# A Nanobody Against an SsgA Family Regulator

The starting design was a 120-residue nanobody modeled against an SsgA family sporulation and cell division regulator from Actinomycetes. All structures and binding outcomes described here came from computational prediction, not from experiment.

Target sequence: MQLRLVLGDDRAVAVPATLSYSRDLPYAVTATFHTADGDIAWVFGRDLLCAGVETPSGDGDVAVWPSVVDGHEVICLSLSSPTGSALLEAEVAAVEEFLDLAYTAVPAGTEGEHLDLDAELAALLSDDPSPQP

Starting nanobody: EVQLVESGGGLVQPGGSLRLSCTTSTSVLTFNSMGWYRQAPGKQRELVASIYIRGKTNYADSMKGRFTISRDNARNTVFLEMNNLTTEDTAVYYCNAIRYGIGFRKYDYWGQGTQVTVSS

Here is the predicted structure of the unmutated complex.
């Protein structure tokens, strides 16, 4: 999907990005931004994204809220770091479709079933970093 | 400049009803939520009801299903229907609107308030 990066002063640019979900990280979603210098990934709560579709919701450096821009419903995603903050806009339909697929793969309340020995072993063997805040 | 103008307050007998209105100078779709707060003399301002941009509503527990919030997007107006009023509902009622921006920065907007007095 493409996200719109808001630059302040009501300017925005399209940023190629991917929302992804893995059963190995059943409580999390990943937003990956494809830049010329490589990919930048943000890991945050699946339930935070889901709640933010309906009402403004925040947890630490990540916040999600619904809005209307130019007559279109969007989901705003705010990402904050010590060096600054970014505001991204996604189409509501795209976020809802992503969440439908993610919750179909691992229904709410069943996340712990995917943190079993196989998931822990895969994480240990892959040498991949844990989800970041 | 964002302006919120309340109307519909006044004097009503116990058991009576009132409808409060809040009209905005901008589209109500500019805000992520709108709502009503009230403040009785000597008390802190408290939430009465709110409505989010996608339509979800939230009510303070003490309203006990007597109050209903609604929004008319075409008229840029939010309403509070108040039924079965008691003297404990006497307060200044304030319209509130909230917008969020980068960094989850919260922008609050408040009306001047409208007096509701419940007295026999």

Numbering runs sequentially along each chain, without an antibody scheme. All substitutions are in the nanobody.

All three binding loops met the target. In CDR1, Leu29 lay against target Val68, and Asn32 hydrogen-bonded to the backbone of target Pro66. In CDR2, Tyr52 and Ile53 supplied packing, while Arg54 formed salt bridges with target Glu54, Glu73 and Glu96. CDR3 spread Tyr100, Ile102 and Phe104 over the target's strands and adjoining loop. Each variant was built from and compared with the incumbent, the best design up to that point.

## 1. I53F+Y100S

Ile53 packed against target Pro66, Ser67 and Val68, and Tyr100 against target Pro56 and Trp65. When modeled, I53F+Y100S appeared to impair binding severely. No reliable binding arrangement emerged. Serine probably left the proline and tryptophan rings uncovered, while phenylalanine may have crowded its site. The starting design remained the incumbent.

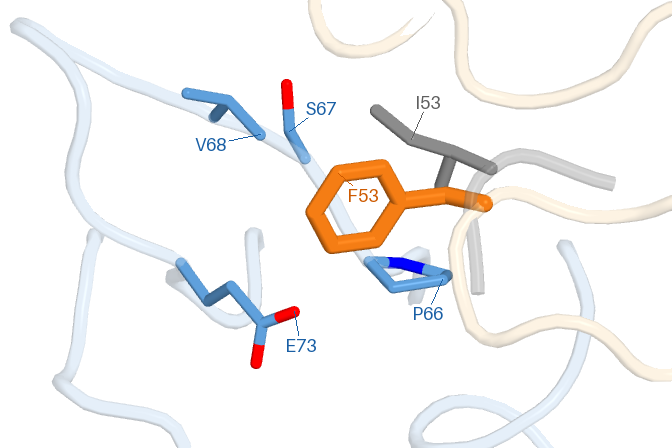
I53F is shown near target Pro66, Ser67 and Val68, with the old side chain gray, the new one orange and target residues blue. These views use one predicted model apiece and draw its polar contacts as dashes; the description keeps to bonds found in a majority of the models.

## 2. G101A+F104Y

In CDR3, Gly101 grazed target Trp65, while Phe104 covered target Pro56, Ser57, Gly58, Ala63 and Trp65. Carrying G101A+F104Y, the predicted complex appeared more stable than the incumbent, and both substitutions were kept.

Ala101 and Tyr104 retained the same partners, so the contacts did not explain the gain. Alanine may have stiffened the loop, and tyrosine added a hydroxyl without giving up the aromatic ring.

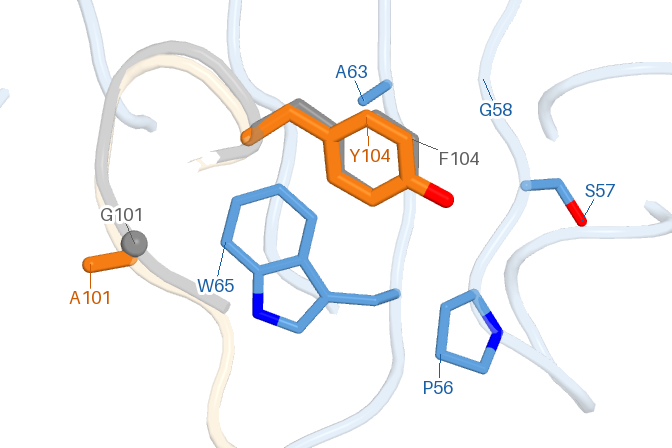
F104Y and G101A are shown with target Pro56, Ser57, Gly58, Ala63 and Trp65.

## 3. L29W+R54Y+K56N

Leu29 touched target Val68, and Lys56 of CDR2 touched target Thr55. Besides its salt bridges, Arg54 packed against target Val53 and Pro66 and hydrogen-bonded to the Val53 backbone. In a word, the prediction was worse, and by a wide margin. The variant found no convincing placement. Removing two positive charges beside an acidic patch was a plausible cause.

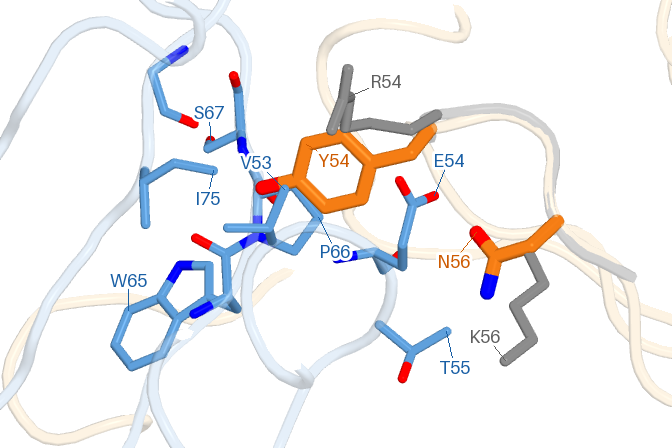
R54Y and K56N are overlaid on the earlier pose, near target Val53, Glu54 and Thr55.

## 4. Y52M+Y100K+Y104D

All three nanobody tyrosines packed against target Pro56. Tyr52 also touched target Thr55, and the other two shared target Trp65. The computed consequence was that binding worsened sharply, with no dependable pose. Aromatic faces stack well on proline and tryptophan, and flexible or charged replacements probably could not reproduce that fit.

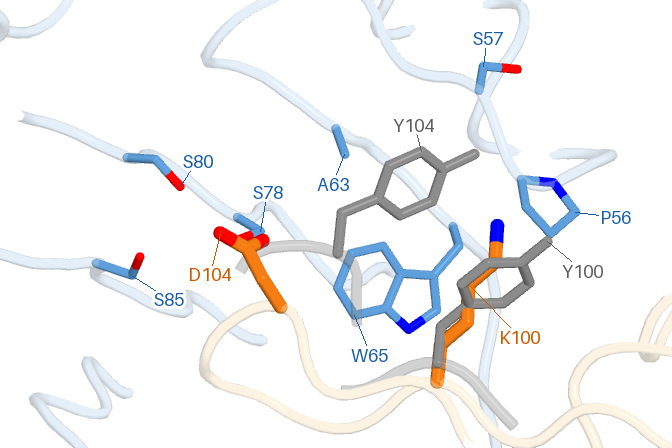
Y104D and Y100K are overlaid on the earlier pose, near target Pro56, Ala63 and Trp65.

## 5. L29M+Y52S+R54K

Leu29 rested on target Val68, Tyr52 on target Thr55 and Pro56, and Arg54 among the glutamates. This variant probably bound far less strongly, according to the model, and its position was unresolved. Lysine preserves charge but lacks arginine's broad hydrogen-bonding group. That may have mattered, although losing the Tyr52 ring could also have been responsible.

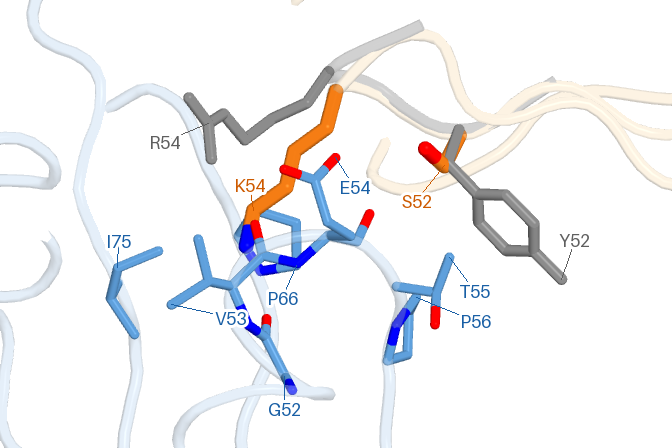
R54K and Y52S are overlaid on the earlier pose, near target Glu54, Thr55 and Pro56.

## 6. N32S+R54S

Asn32 and Arg54 hydrogen-bonded to the target backbone at Pro66 and Val53, respectively. Modeling indicated that N32S+R54S greatly impaired binding, and it produced no trustworthy complex. Serine was probably too short to preserve these bonds, and it could form no salt bridges.

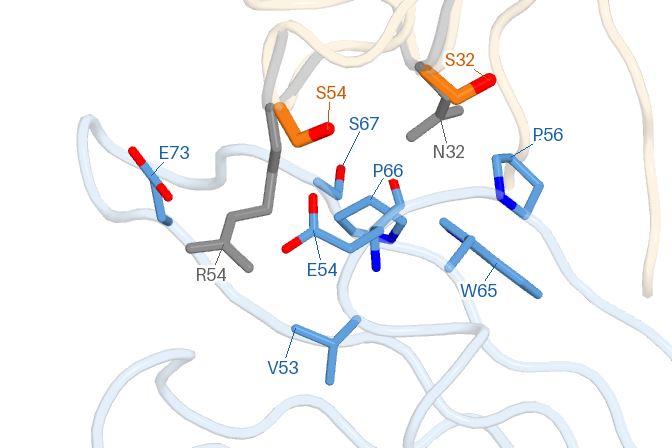
R54S and N32S are overlaid on the earlier pose, near target Val53, Glu54, Pro66 and Glu73.

## 7. Y52K+K56R

Tyr52 and Lys56 both leaned on target Thr55, with the tyrosine extending to Pro56. With Y52K+K56R, the computed complex appeared much less stable than the incumbent.

Neither new residue held a consistent target contact, and nanobody Tyr104 lost its packing against target Ser57. Extra positive charge near the acidic patch apparently could not make up for the lost packing.

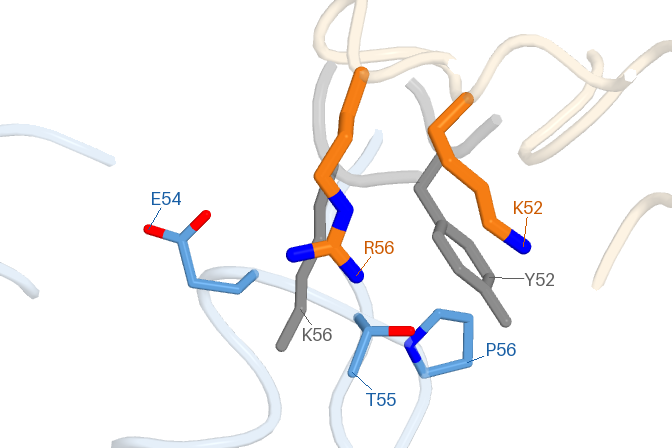
Y52K and K56R are shown with target Glu54, Thr55 and Pro56.

## 8. Y52F+I53S+G103V

Tyr52 covered target Thr55 and Pro56, Ile53 now touched target Pro66 and Val68, and the Gly103 backbone hydrogen-bonded to target Ser78. The predicted verdict was much worse, with no credible docking. Valine may have crowded the close backbone approach that glycine allowed, while serine removed nonpolar surface and phenylalanine removed a hydroxyl.

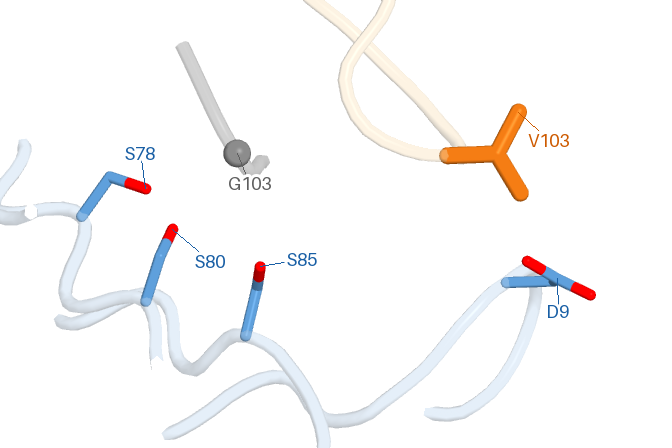
G103V is overlaid on the earlier pose, near target Ser78, Ser80 and Ser85.

## 9. L29I+N32I+G103T

Leu29 met target Val68, while Asn32 and Gly103 made hydrogen bonds to target Pro66 and Ser78. For this combination, predicted binding deteriorated greatly, and the pose was uncertain. Isoleucine has no polar group to replace the Asn32 amide. Threonine, branched like valine, may have been too bulky at position 103.

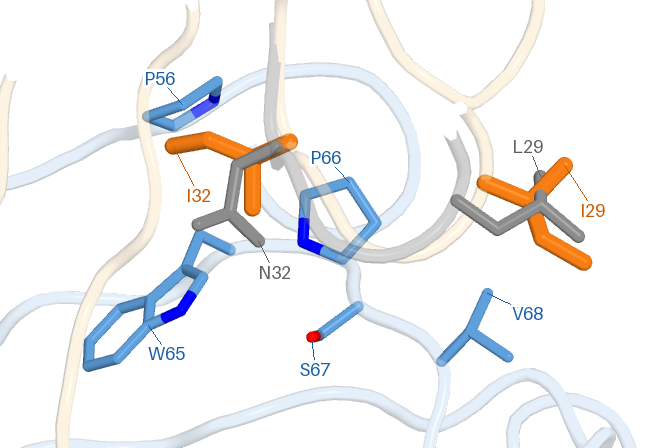
N32I and L29I are shown with target Pro66, Ser67 and Val68.

## 10. Y52I+R54H

Tyr52 lay over target Thr55 and Pro56, close to the salt bridges of Arg54. The Y52I+R54H variant was expected to bind far less strongly and adopted no reliable orientation. Histidine is shorter than arginine and mostly neutral, so it probably could not engage the glutamates, and isoleucine offered no flat ring.

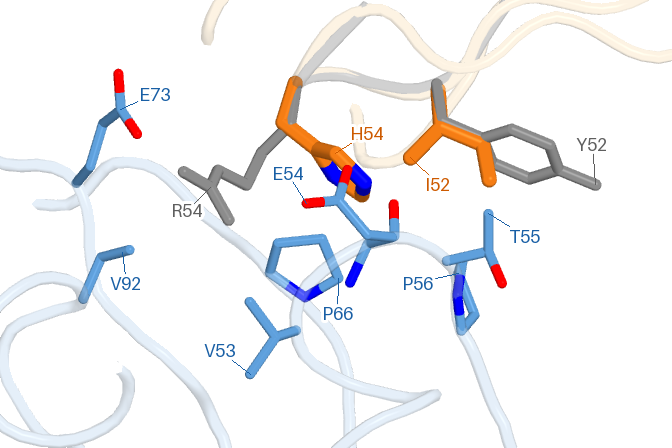
R54H and Y52I are overlaid on the earlier pose, near target Glu54, Thr55, Pro56 and Glu73.

## 11. R54W+Y104N

Arg54 engaged the target's acidic cluster, and Tyr104 spanned its surface from Pro56 to Trp65. In the model, R54W+Y104N appeared to weaken binding drastically, leaving the arrangement undetermined. Tryptophan supplied bulk without charge, and asparagine was probably too small to cover the tyrosine's site.

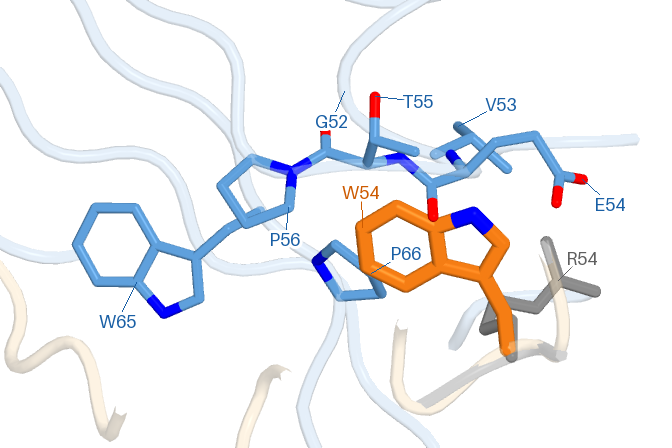
R54W is overlaid on the earlier pose, near target Val53, Glu54 and Pro66.

## 12. T30S+N32H+I53L

Thr30 of CDR1 had no lasting target contact, Asn32 bonded to the target Pro66 backbone, and Ile53 touched target Pro66 and Val68. Carrying these substitutions, the predicted complex appeared more stable than the incumbent, and all three were carried forward.

His32 packed against target Trp65 and Ser67 and hydrogen-bonded to Ser67. Leu53 lay against target Ser67 and Val68, while Ser30 stayed out of contact. Histidine's combination of a ring and polar nitrogens plausibly helped, but its contribution was not isolated.

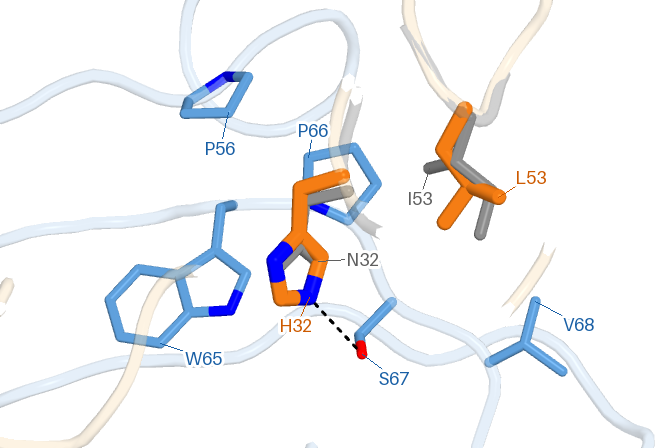
N32H and I53L are shown with target Trp65, Pro66, Ser67 and Val68.

## 13. L29V+H32F+Y100W

Leu29 now only brushed target Val68. His32 contacted target Trp65 and Ser67, and Tyr100 lay on target Pro56 and Trp65. In short, the prediction was far worse, and no well-defined complex formed. Phenylalanine could not keep the hydrogen bond to Ser67, and tryptophan may have been oversized. Aromatic character alone seemed insufficient.

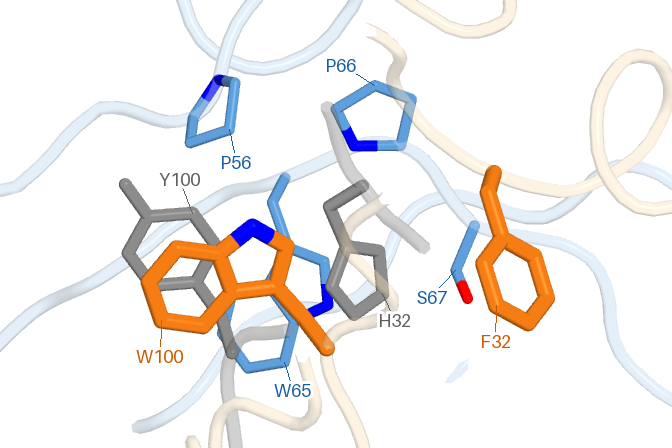
Y100W and H32F are shown with target Pro56, Trp65 and Ser67.

## 14. H32T+Y52N+L53H

His32 and Leu53 shared target Ser67, with the leucine also on Val68, while Tyr52 covered target Thr55 and Pro56. Here, computed binding worsened substantially.

The nanobody sat in a different pose. Thr32 bonded to target Ser67 and packed against Val68. His53 bonded to target Ser67 and Glu89 and touched Cys76, while Asn52 only skimmed target Asp10. The new hydrogen bonds apparently did not compensate for the original packing.

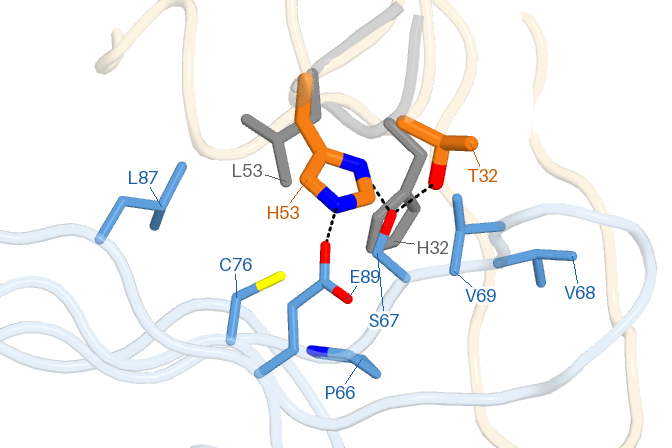
L53H and H32T are shown near target Ser67, Val68, Cys76 and Glu89, with the old binder overlaid on the new pose.

## 15. L29M+Y52F+L53N

Leu29 lightly touched target Val68, Tyr52 packed on target Thr55 and Pro56, and Leu53 on target Ser67 and Val68. By the model's estimate, this variant probably bound much less strongly, and it could not be placed with confidence. Polar asparagine may have suited Val68 poorly, though loss of the Tyr52 hydroxyl could also have contributed.

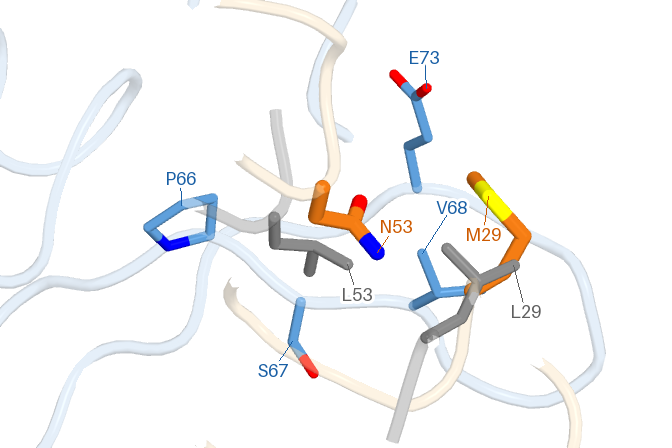
L53N and L29M are shown with target Pro66, Ser67 and Val68.

## The Resulting Design

The best design was variant 12, which differed from the start by T30S+N32H+I53L+G101A+F104Y. It was predicted to bind better than the starting nanobody, with a confidently modeled interface. In this complex, Tyr104 also hydrogen-bonded to the backbone of target Pro56 and Ser57.

Final nanobody: EVQLVESGGGLVQPGGSLRLSCTTSTSVLSFHSMGWYRQAPGKQRELVASIYLRGKTNYADSMKGRFTISRDNARNTVFLEMNNLTTEDTAVYYCNAIRYAIGYRKYDYWGQGTQVTVSS

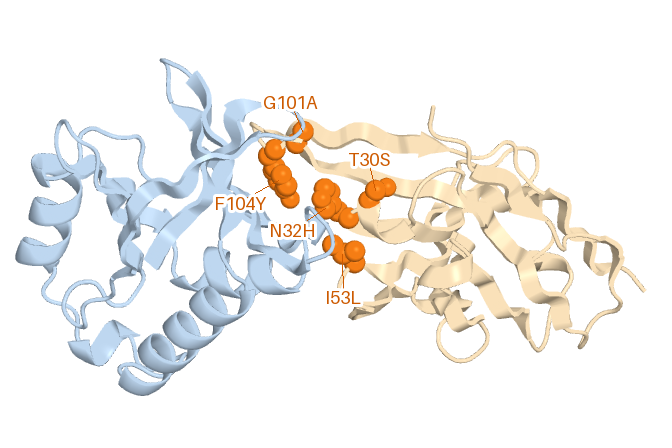
The final complex is shown with the target pale blue, the nanobody pale orange and side chains that differ from the start as orange spheres.

## What the Target Wants

The predictions favored tyrosines at nanobody positions 52, 100 and 104, gathered around target Pro56 and Trp65, and arginine at 54 facing target Glu54, Glu73 and Glu96. Near target Ser67 and Val68, they favored histidine at 32, which both packed and hydrogen-bonded, and a medium-sized aliphatic residue at 53. Gly103 supplied a backbone bond to target Ser78, and Lys56 rested on target Thr55. Ile102 covered target Ser85, Ala86 and Leu87 but was never varied.

The predictions argued against replacing Arg54 or Tyr52, even conservatively, and against removing the rings at 100 and 104 or enlarging the one at 100. Polar residues at 53 and branched ones at 103 also accompanied large losses. Because every variant combined substitutions, these preferences remain inferences. Overall, the models favored modest changes that preserved the aromatic packing and the salt bridges.